# Designing a minibinder against a Listeria grayi LytTR-type protein

The target is the HTH LytTR-type domain-containing protein from Listeria grayi.

Target sequence: MAAEINYIQAMTGHRNHVIVKTINAEHIISMNLTQVKKAVPSKYFFTGLKSYVINLQNISGLFPQRKAILFKNQDTLSADPRTIKKIQVYQSEMGMIQ

Starting minibinder, 78 residues: MKKELKNLLSPIKFIAYLVLGEGKSPEETIEKIFKVFPKKKFKKHKEEVKEVIKKYLEEKGEDPEEYLKEFEKKIKKN

Backbone model:
């Protein structure tokens, strides 16, 4: 279950709802992102963002200049360079491969 | 949105699946599930949670008995 998730995002305009993006689908759940952050395996999920929870194990590339996070299944998430750099710093601090 | 979006598990089911997938011991798994949600909420939905535990572990070829025993133990404490 968790390994299939690329990221979870807060649903704009819909308090207490998140979108769960898996390798093959999107799912909407009546939860807030704070509850999601408590539930995910903290070792593998980056919870340091306001609107996203990202599965670090499914990242295949971080491209600040393209404003993109690439996942192993070739899906992308658009993010500003500052957000992508936060992820890069966290991965470096945890000894993970870029 | 796709039809699959309406078939996603309830919040309680989603959390149970996440924690079960971590591969922790029965005690650790149940303890974490109860830390994430109030015990009161699980009492109201206890049969739903038990079914999720059973189904997930059976799909993995594992015996759910010890997990269900720990779940009942935690429920009875409250």
């Amino acid at each position: 279950m968790a390994a299939e998730i690329n990221y979870i995002q807060a649903m704009t305009g819909h308090r207490n709802h998140v979108i769960v993006k898996t390798i093959n689908a999107e799912h909407i759940i009546s939860m807030n992102l704070t509850q999601v952050k408590k539930a995910v395996p903290s070792k593998y999920f980056f919870t340091g963002l306001k609107s996203y929870v990202i599965n670090l194990q499914n990242i295949s590339g971080l491209f600040p200049q393209r404003k993109a996070i690439l996942f192993k299944n070739q899906d992308t998430l658009s993010a500003d360079p500052r957000t992508i750099k936060k992820i890069q710093v966290y991965q470096s601090e945890m000894g993970m491969i870029q | 949105m796709k039809k699959e979006l309406k078939n996603l598990l309830s919040p309680i089911k989603f959390i149970a699946y996440l924690v079960l997938g971590e591969g922790k011991s029965p005690e650790e798994t149940i303890e974490k599930i109860f830390k994430v949600f109030p015990k009161k909420k699980f009492k109201k939905h206890k049969e739903e949670v038990k079914e999720v535990i059973k189904k997930y572990l059976e799909e993995k070829g594992e015996d759910p008995e010890e997990y269900l025993k720990e779940f009942e133990k935690k429920i009875k404490k409250n």

All structures and outcomes here are computed predictions, with no lab measurement behind them.

## The first helix and the target's Ala39 to Pro41 stretch

Step 1 tries L18Y in the binder's first helix, and the change is predicted to destabilize the complex relative to the start. Neither the leucine nor the tyrosine version can be placed reliably on the target, so there are no contacts to explain the difference. The starting sequence remains the template, meaning the best design so far, on which the next change is made.

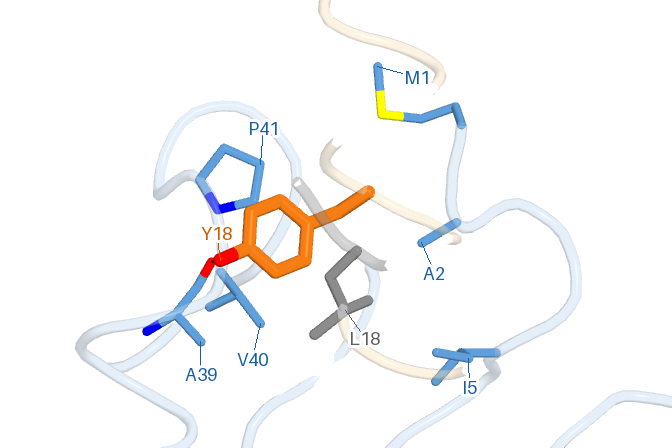
L18Y is shown with the old side chain in gray, the new one in orange, and target residues including Ala2, Ile5, Ala39 and Pro41 in blue. These views use one predicted model apiece and draw its polar contacts as dashes; the text goes by what most predictions agree on, which may be fewer bonds.

Step 2 moves one residue along to V19N, and the modelled interaction gets stronger. The binder, which has no dependable placement with Val19, now settles into a defined pose. Asn19 hydrogen bonds to the backbone of target Ala39 and rests against target Pro41. An amide can pair with an exposed backbone group in a way that valine's side chain cannot, which plausibly helps fix the helix in position. V19N goes into the template.

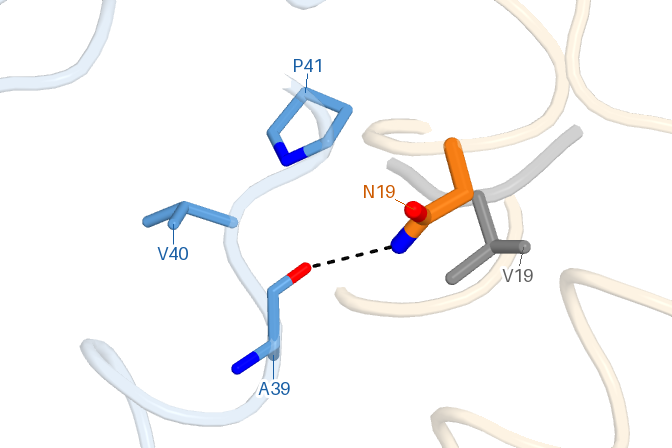
V19N appears beside target Ala39, Val40 and Pro41.

## Both helices and their adjoining loops

Step 3 combines P11E in the first helix with E22K in the loop after it, and the modelled interaction becomes much weaker. In the template, binder Pro11 lies against target Ile29, Ser30 and Met31, while binder Glu22 touches target Ala2 and Pro41. The variant has no reliable pose. Putting a charge beside a largely nonpolar patch could be costly, as could reversing the loop's charge, but the effects cannot be separated. Both changes are dropped.

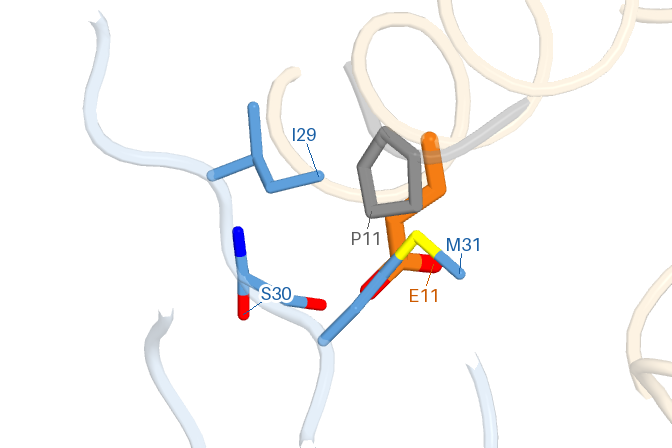
P11E is drawn with target Ile29, Ser30 and Met31.

Step 4 pairs N7Y in the first helix with K32F in the second, a combination predicted to destabilize the complex severely. Beforehand, binder Asn7 only grazes target Ile28, whereas binder Lys32 leans on target Ala39 and hydrogen bonds to the backbone of target Val40. Afterwards the binder's placement is uncertain. Phenylalanine's side chain cannot donate a hydrogen bond, which makes K32F a reasonable suspect, though the bulky Tyr7 may also contribute. The template stays as it is.

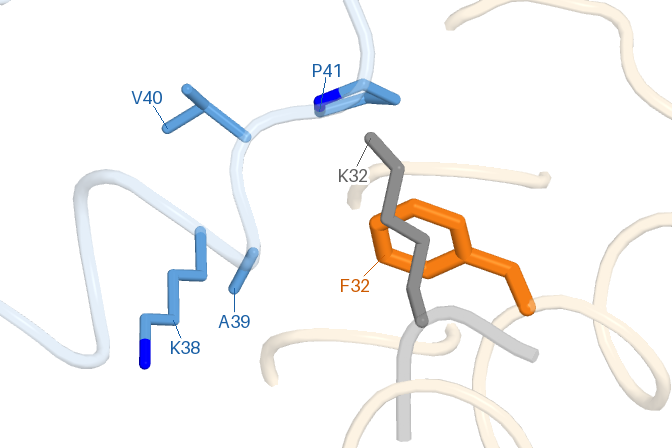
K32F is shown near the target stretch from Lys38 to Pro41.

Step 5 makes F37Y in the loop after the second helix, leaving the modelled interaction about the same. Binder Phe37 brushes target Gln35, while Tyr37 finds no consistent partner, so the added hydroxyl seems to have little to do in this pose. Elsewhere, binder Phe14 loses its contact with target Ile5. The change is not kept.

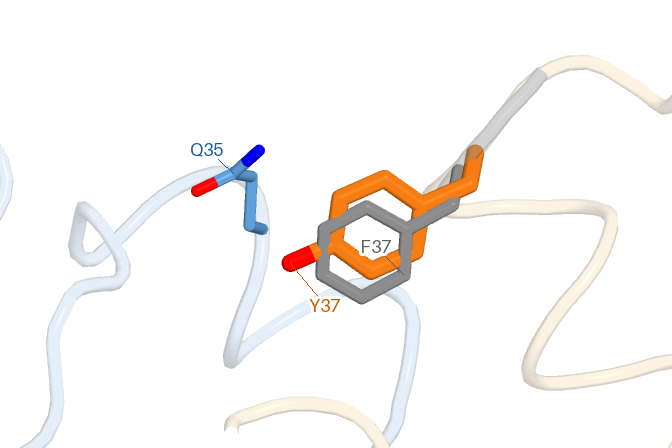
F37Y appears with target Gln35.

Step 6 introduces E22R alone, and the modelled interaction gets weaker. Binder Arg22 still touches target Pro41 but trades target Ala2 for Tyr44. Meanwhile, binder Leu18 and Asn19 both lose their packing against Pro41. The longer side chain may reach its new partner at the expense of the neighbouring helix, although the charge reversal could matter too. The template retains Glu22.

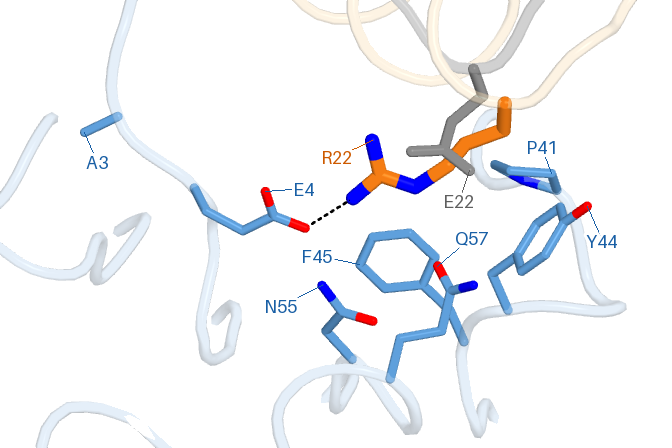
E22R is shown among target residues including Glu4, Pro41, Tyr44 and Phe45.

## The binder's N-terminal end and second helix

Step 7 puts two aromatics into the first helix, N7F and L8Y, with no appreciable change in predicted stability. Binder Phe7 packs against target Ile28, which Asn7 only skims, but Tyr8 gives up most of the contact that Leu8 has with that same residue. A backbone hydrogen bond forms between binder Lys6 and target Glu26, and binder Phe14 separates from target Ile5. The gains and losses may simply cancel, and neither change is carried forward.

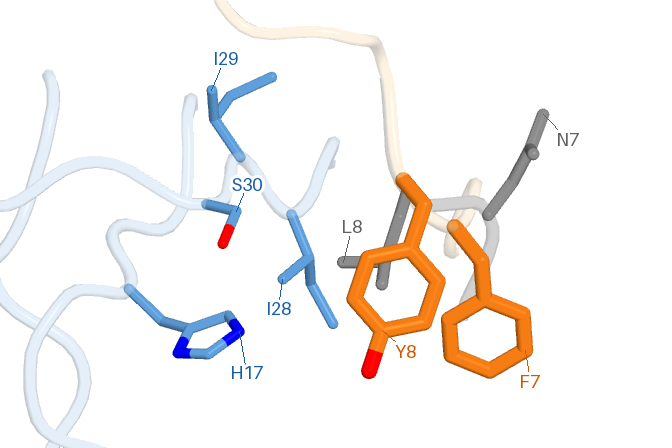
N7F and L8Y are drawn with target His17, Ile28, Ile29 and Ser30.

Step 8 tries L8Y with M1E, and the modelled interaction is essentially unchanged. This time binder Tyr8 sits against target Ile28 as leucine does. Binder Glu1 loses methionine's faint contact with target Glu26, and binder Phe14 again comes away from target Ile5. In both pairings, a larger ring at position 8 appears tolerated but brings no evident benefit. The template is left alone.

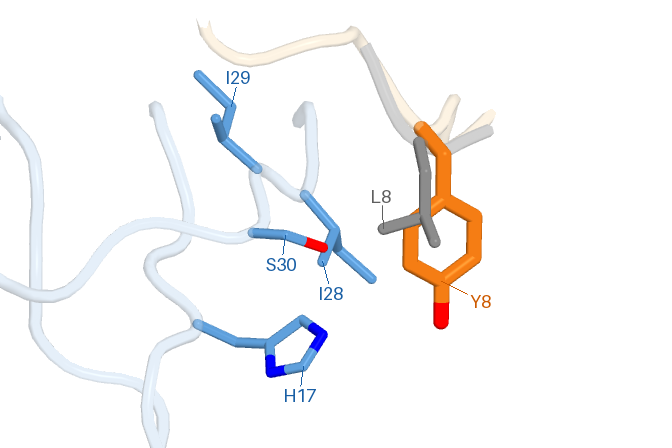
L8Y is shown alongside target His17 and Ile28 through Ser30.

Step 9 tests M1H, which is predicted neither to stabilize nor to destabilize the complex. The binder's Met1 has only a glancing contact with target Glu26, and His1 has no lasting contact at all. This fits a chain end that contributes little to the interface. Met1 stays.

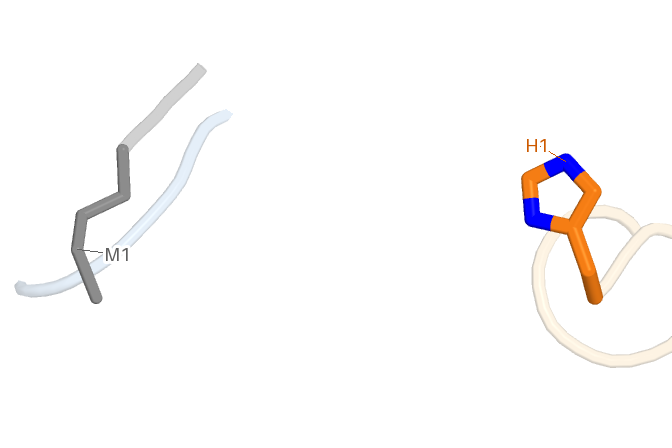
M1H is shown with the old binder laid onto the new pose and no target residue near enough to draw.

Step 10 makes two conservative changes, E4D in the first helix and V36I in the second, and predicted stability holds roughly level. Binder residue 4 swaps a light touch on target Glu26 for one on Ile28. Binder Val36 contacts target Gln35, and the larger Ile36 also reaches Lys38 and Ala39. Touching more residues does not necessarily make a better design, and neither change is adopted.

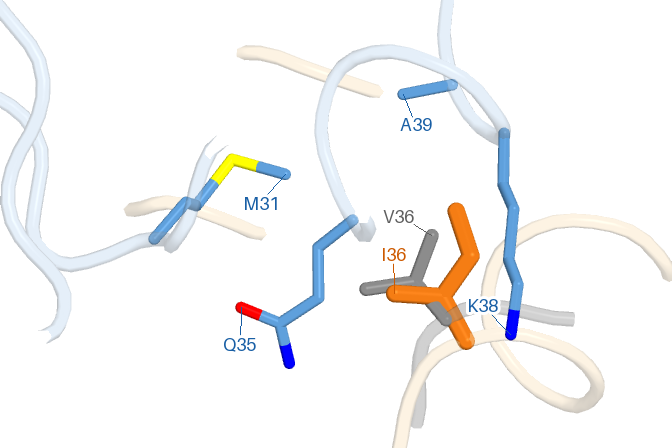
V36I appears with target Met31, Gln35, Lys38 and Ala39.

## The middle of the first helix and the target's strands

Step 11 combines F14M and E22F, which together are predicted to destabilize the complex. Binder Phe14 covers a hydrophobic patch of target Ile5, Val20, Ile29 and Met31, and Met14 keeps all of these except Met31. In the loop, binder Phe22 retains target Ala2 and Pro41 and adds Tyr44 and Phe45. Binder Leu18, however, leaves target Ala2 and Pro41 for Ile5, and binder Asn19 also loses Pro41.

This echoes E22R, where a bulky residue 22 likewise reaches Tyr44 as the helix loses its packing on Pro41. Replacing the broad ring at position 14 with a flexible chain could be just as responsible. Both changes are discarded.

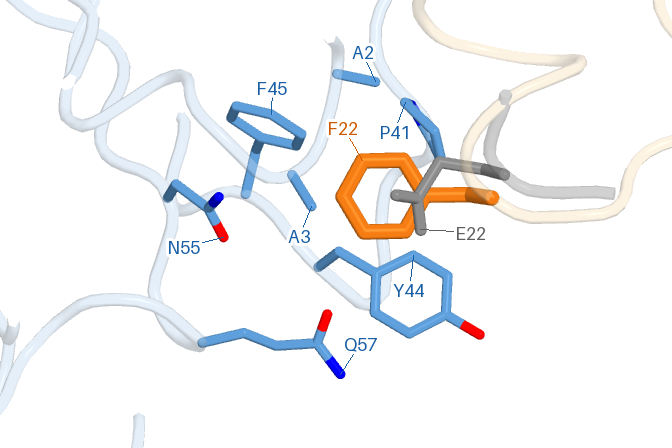
E22F is drawn with target residues including Ala2, Pro41, Tyr44 and Phe45.

Step 12 brings in S10Q, and the modelled interaction gets much stronger. Binder Ser10 has no persistent contact, whereas Gln10 hydrogen bonds to the backbone of target Ile28 and Ser30, bonds to the Ser30 side chain, and lies against Ile29. Glutamine seems to supply both the reach that serine lacks and an amide, able to donate and accept hydrogen bonds, that suits the edge of a strand.

The pose shifts too. Binder Tyr17 gains a hydrogen bond to the backbone of target Met1 and packing against Ile5. Binder Leu18 moves from target Ala2 and Pro41 to Ala39, and binder Pro11 leaves target Ser30. Some of the benefit may therefore come from reseating the helix. S10Q joins the template.

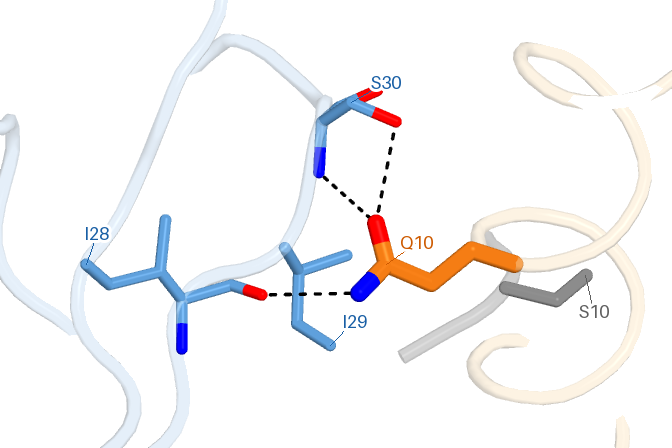
S10Q is shown next to target Ile28, Ile29 and Ser30.

Step 13 pairs K2S with P11G and is predicted to stabilize the complex. Binder residue 2 makes no sustained contact in either form. Binder Pro11 packs against target Met31, which Gly11 hardly reaches, but binder Asn7 now touches and hydrogen bonds to target Ser30. In exchange, binder Gln10 loses its bond to the target Ile28 backbone, and binder Phe14 loses target Ile5. Removing the rigid proline ring may let this part of the helix sit differently, though neither change is tested alone. Both enter the template.

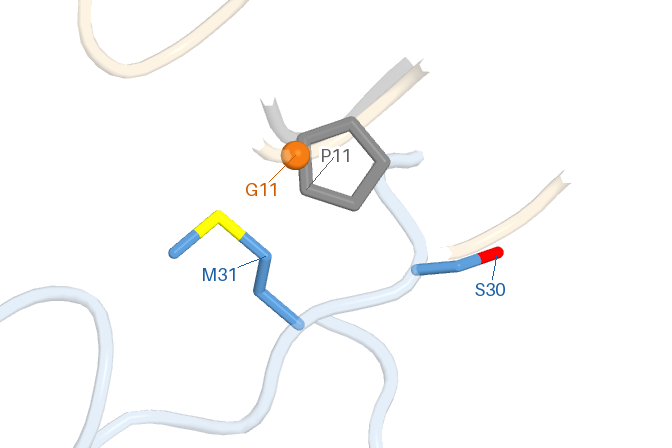
P11G appears beside target Ser30 and Met31.

## Around the target's Gln35 and N-terminus

Step 14 tries F37S, and the modelled interaction weakens sharply. Binder Phe37 makes only marginal contact with target Gln35, and Ser37 keeps none, so the contacts do not explain a loss this large. One possibility is that the ring supports the binder's own fold near the interface, a job that a small polar residue would do poorly. That would fit tyrosine being tolerated in step 5. The change is rejected.

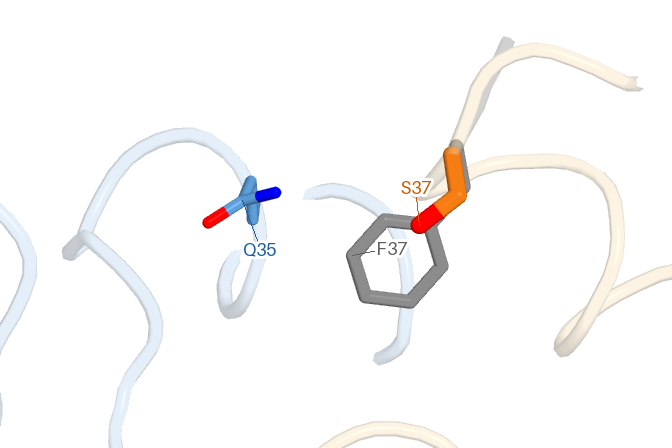
F37S is drawn with target Gln35.

Step 15 makes Y17L in the first helix, with a large predicted destabilization of the complex. Binder Tyr17 hydrogen bonds to the backbone of target Met1 and packs against both Met1 and Ile5. Leu17 retains only the packing on Met1. Hydrophobicity alone seems insufficient here, although this change cannot distinguish the value of the ring from that of the hydroxyl. The template keeps Tyr17.

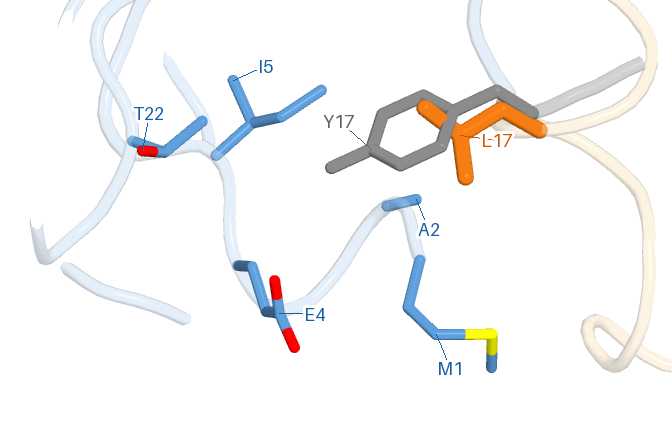
Y17L is shown with target Met1, Ala2, Glu4, Ile5 and Thr22.

Step 16 combines T29I in the second helix with F37Y, and the modelled interaction strengthens. Binder residue 29 has no regular target contact as either threonine or isoleucine. Binder Tyr37 lightly touches target Ser30 and Met31, as well as the Gln35 that Phe37 brushes. Elsewhere, binder Phe14 regains target Ile5, and binder Leu18 picks up target Ala2 and Val40. Binder Ile15 loses target Met31 and Ala39, and binder Lys24 loses a hydrogen bond to the target Pro41 backbone.

These scattered shifts suggest some repacking of the helices. F37Y alone is neutral in step 5, but on an earlier template, so the gain cannot be assigned to either change. Both are kept.

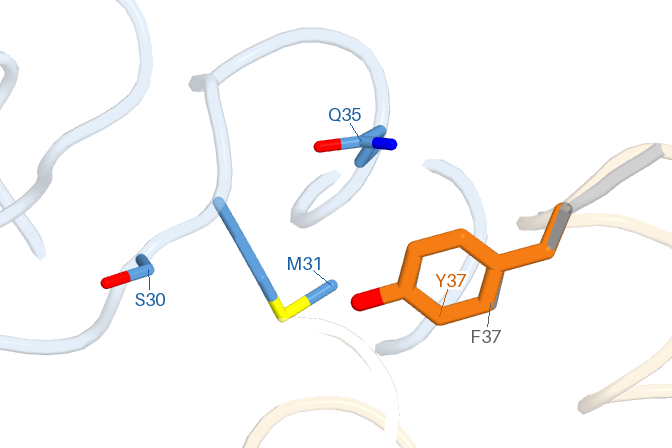
F37Y appears with target Ser30, Met31 and Gln35.

## The interface as a whole

The best design comes from step 16 and carries K2S, S10Q, P11G, V19N, T29I and F37Y. Its modelled interaction is far stronger than that of the start, and its interface is predicted with confidence.

Final sequence: MSKELKNLLQGIKFIAYLNLGEGKSPEEIIEKIFKVYPKKKFKKHKEEVKEVIKKYLEEKGEDPEEYLKEFEKKIKKN

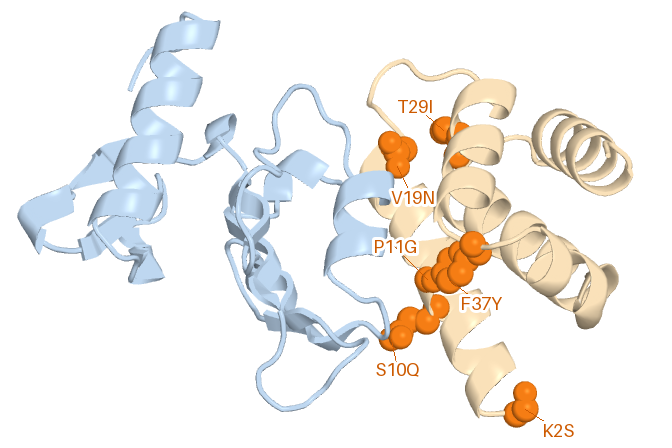
The final complex is shown with the target in pale blue, the binder in pale orange, and side chains that differ from the start as orange spheres.

The predictions favor a binder that surrounds a hydrophobic centre with hydrogen bonds to the target's backbone. The clearest support is for Gln10, an amide long enough to reach target Ser30, for Asn19, a shorter amide at target Ala39, and for Tyr17, which packs on target Ile5 and bonds to the Met1 backbone and to Glu4. Binder Asn7 adds a bond to the target Ser30 side chain, and binder Lys32 reaches the backbone of target Lys38 and Val40.

Among the nonpolar positions, the favored design has aromatic Phe14 over target Ile5, Val20, Ile29 and Met31. Aliphatic Leu18 sits against target Ala2, Ala39 and Val40, and Val36 lies along target Gln35, Lys38 and Ala39. Binder position 37 appears to need a large ring despite its light contact, while the changes tried at positions 1, 4 and 8 make little difference.

The predictions argue against leucine at binder position 17, serine at 37, arginine at 22 and, on the starting sequence, tyrosine at 18. P11E with E22K, N7Y with K32F, and F14M with E22F are disfavored as pairs. Overall, they favor keeping Glu22 beside target Pro41 and preserving the polar anchors over adding bulk to touch more of the target.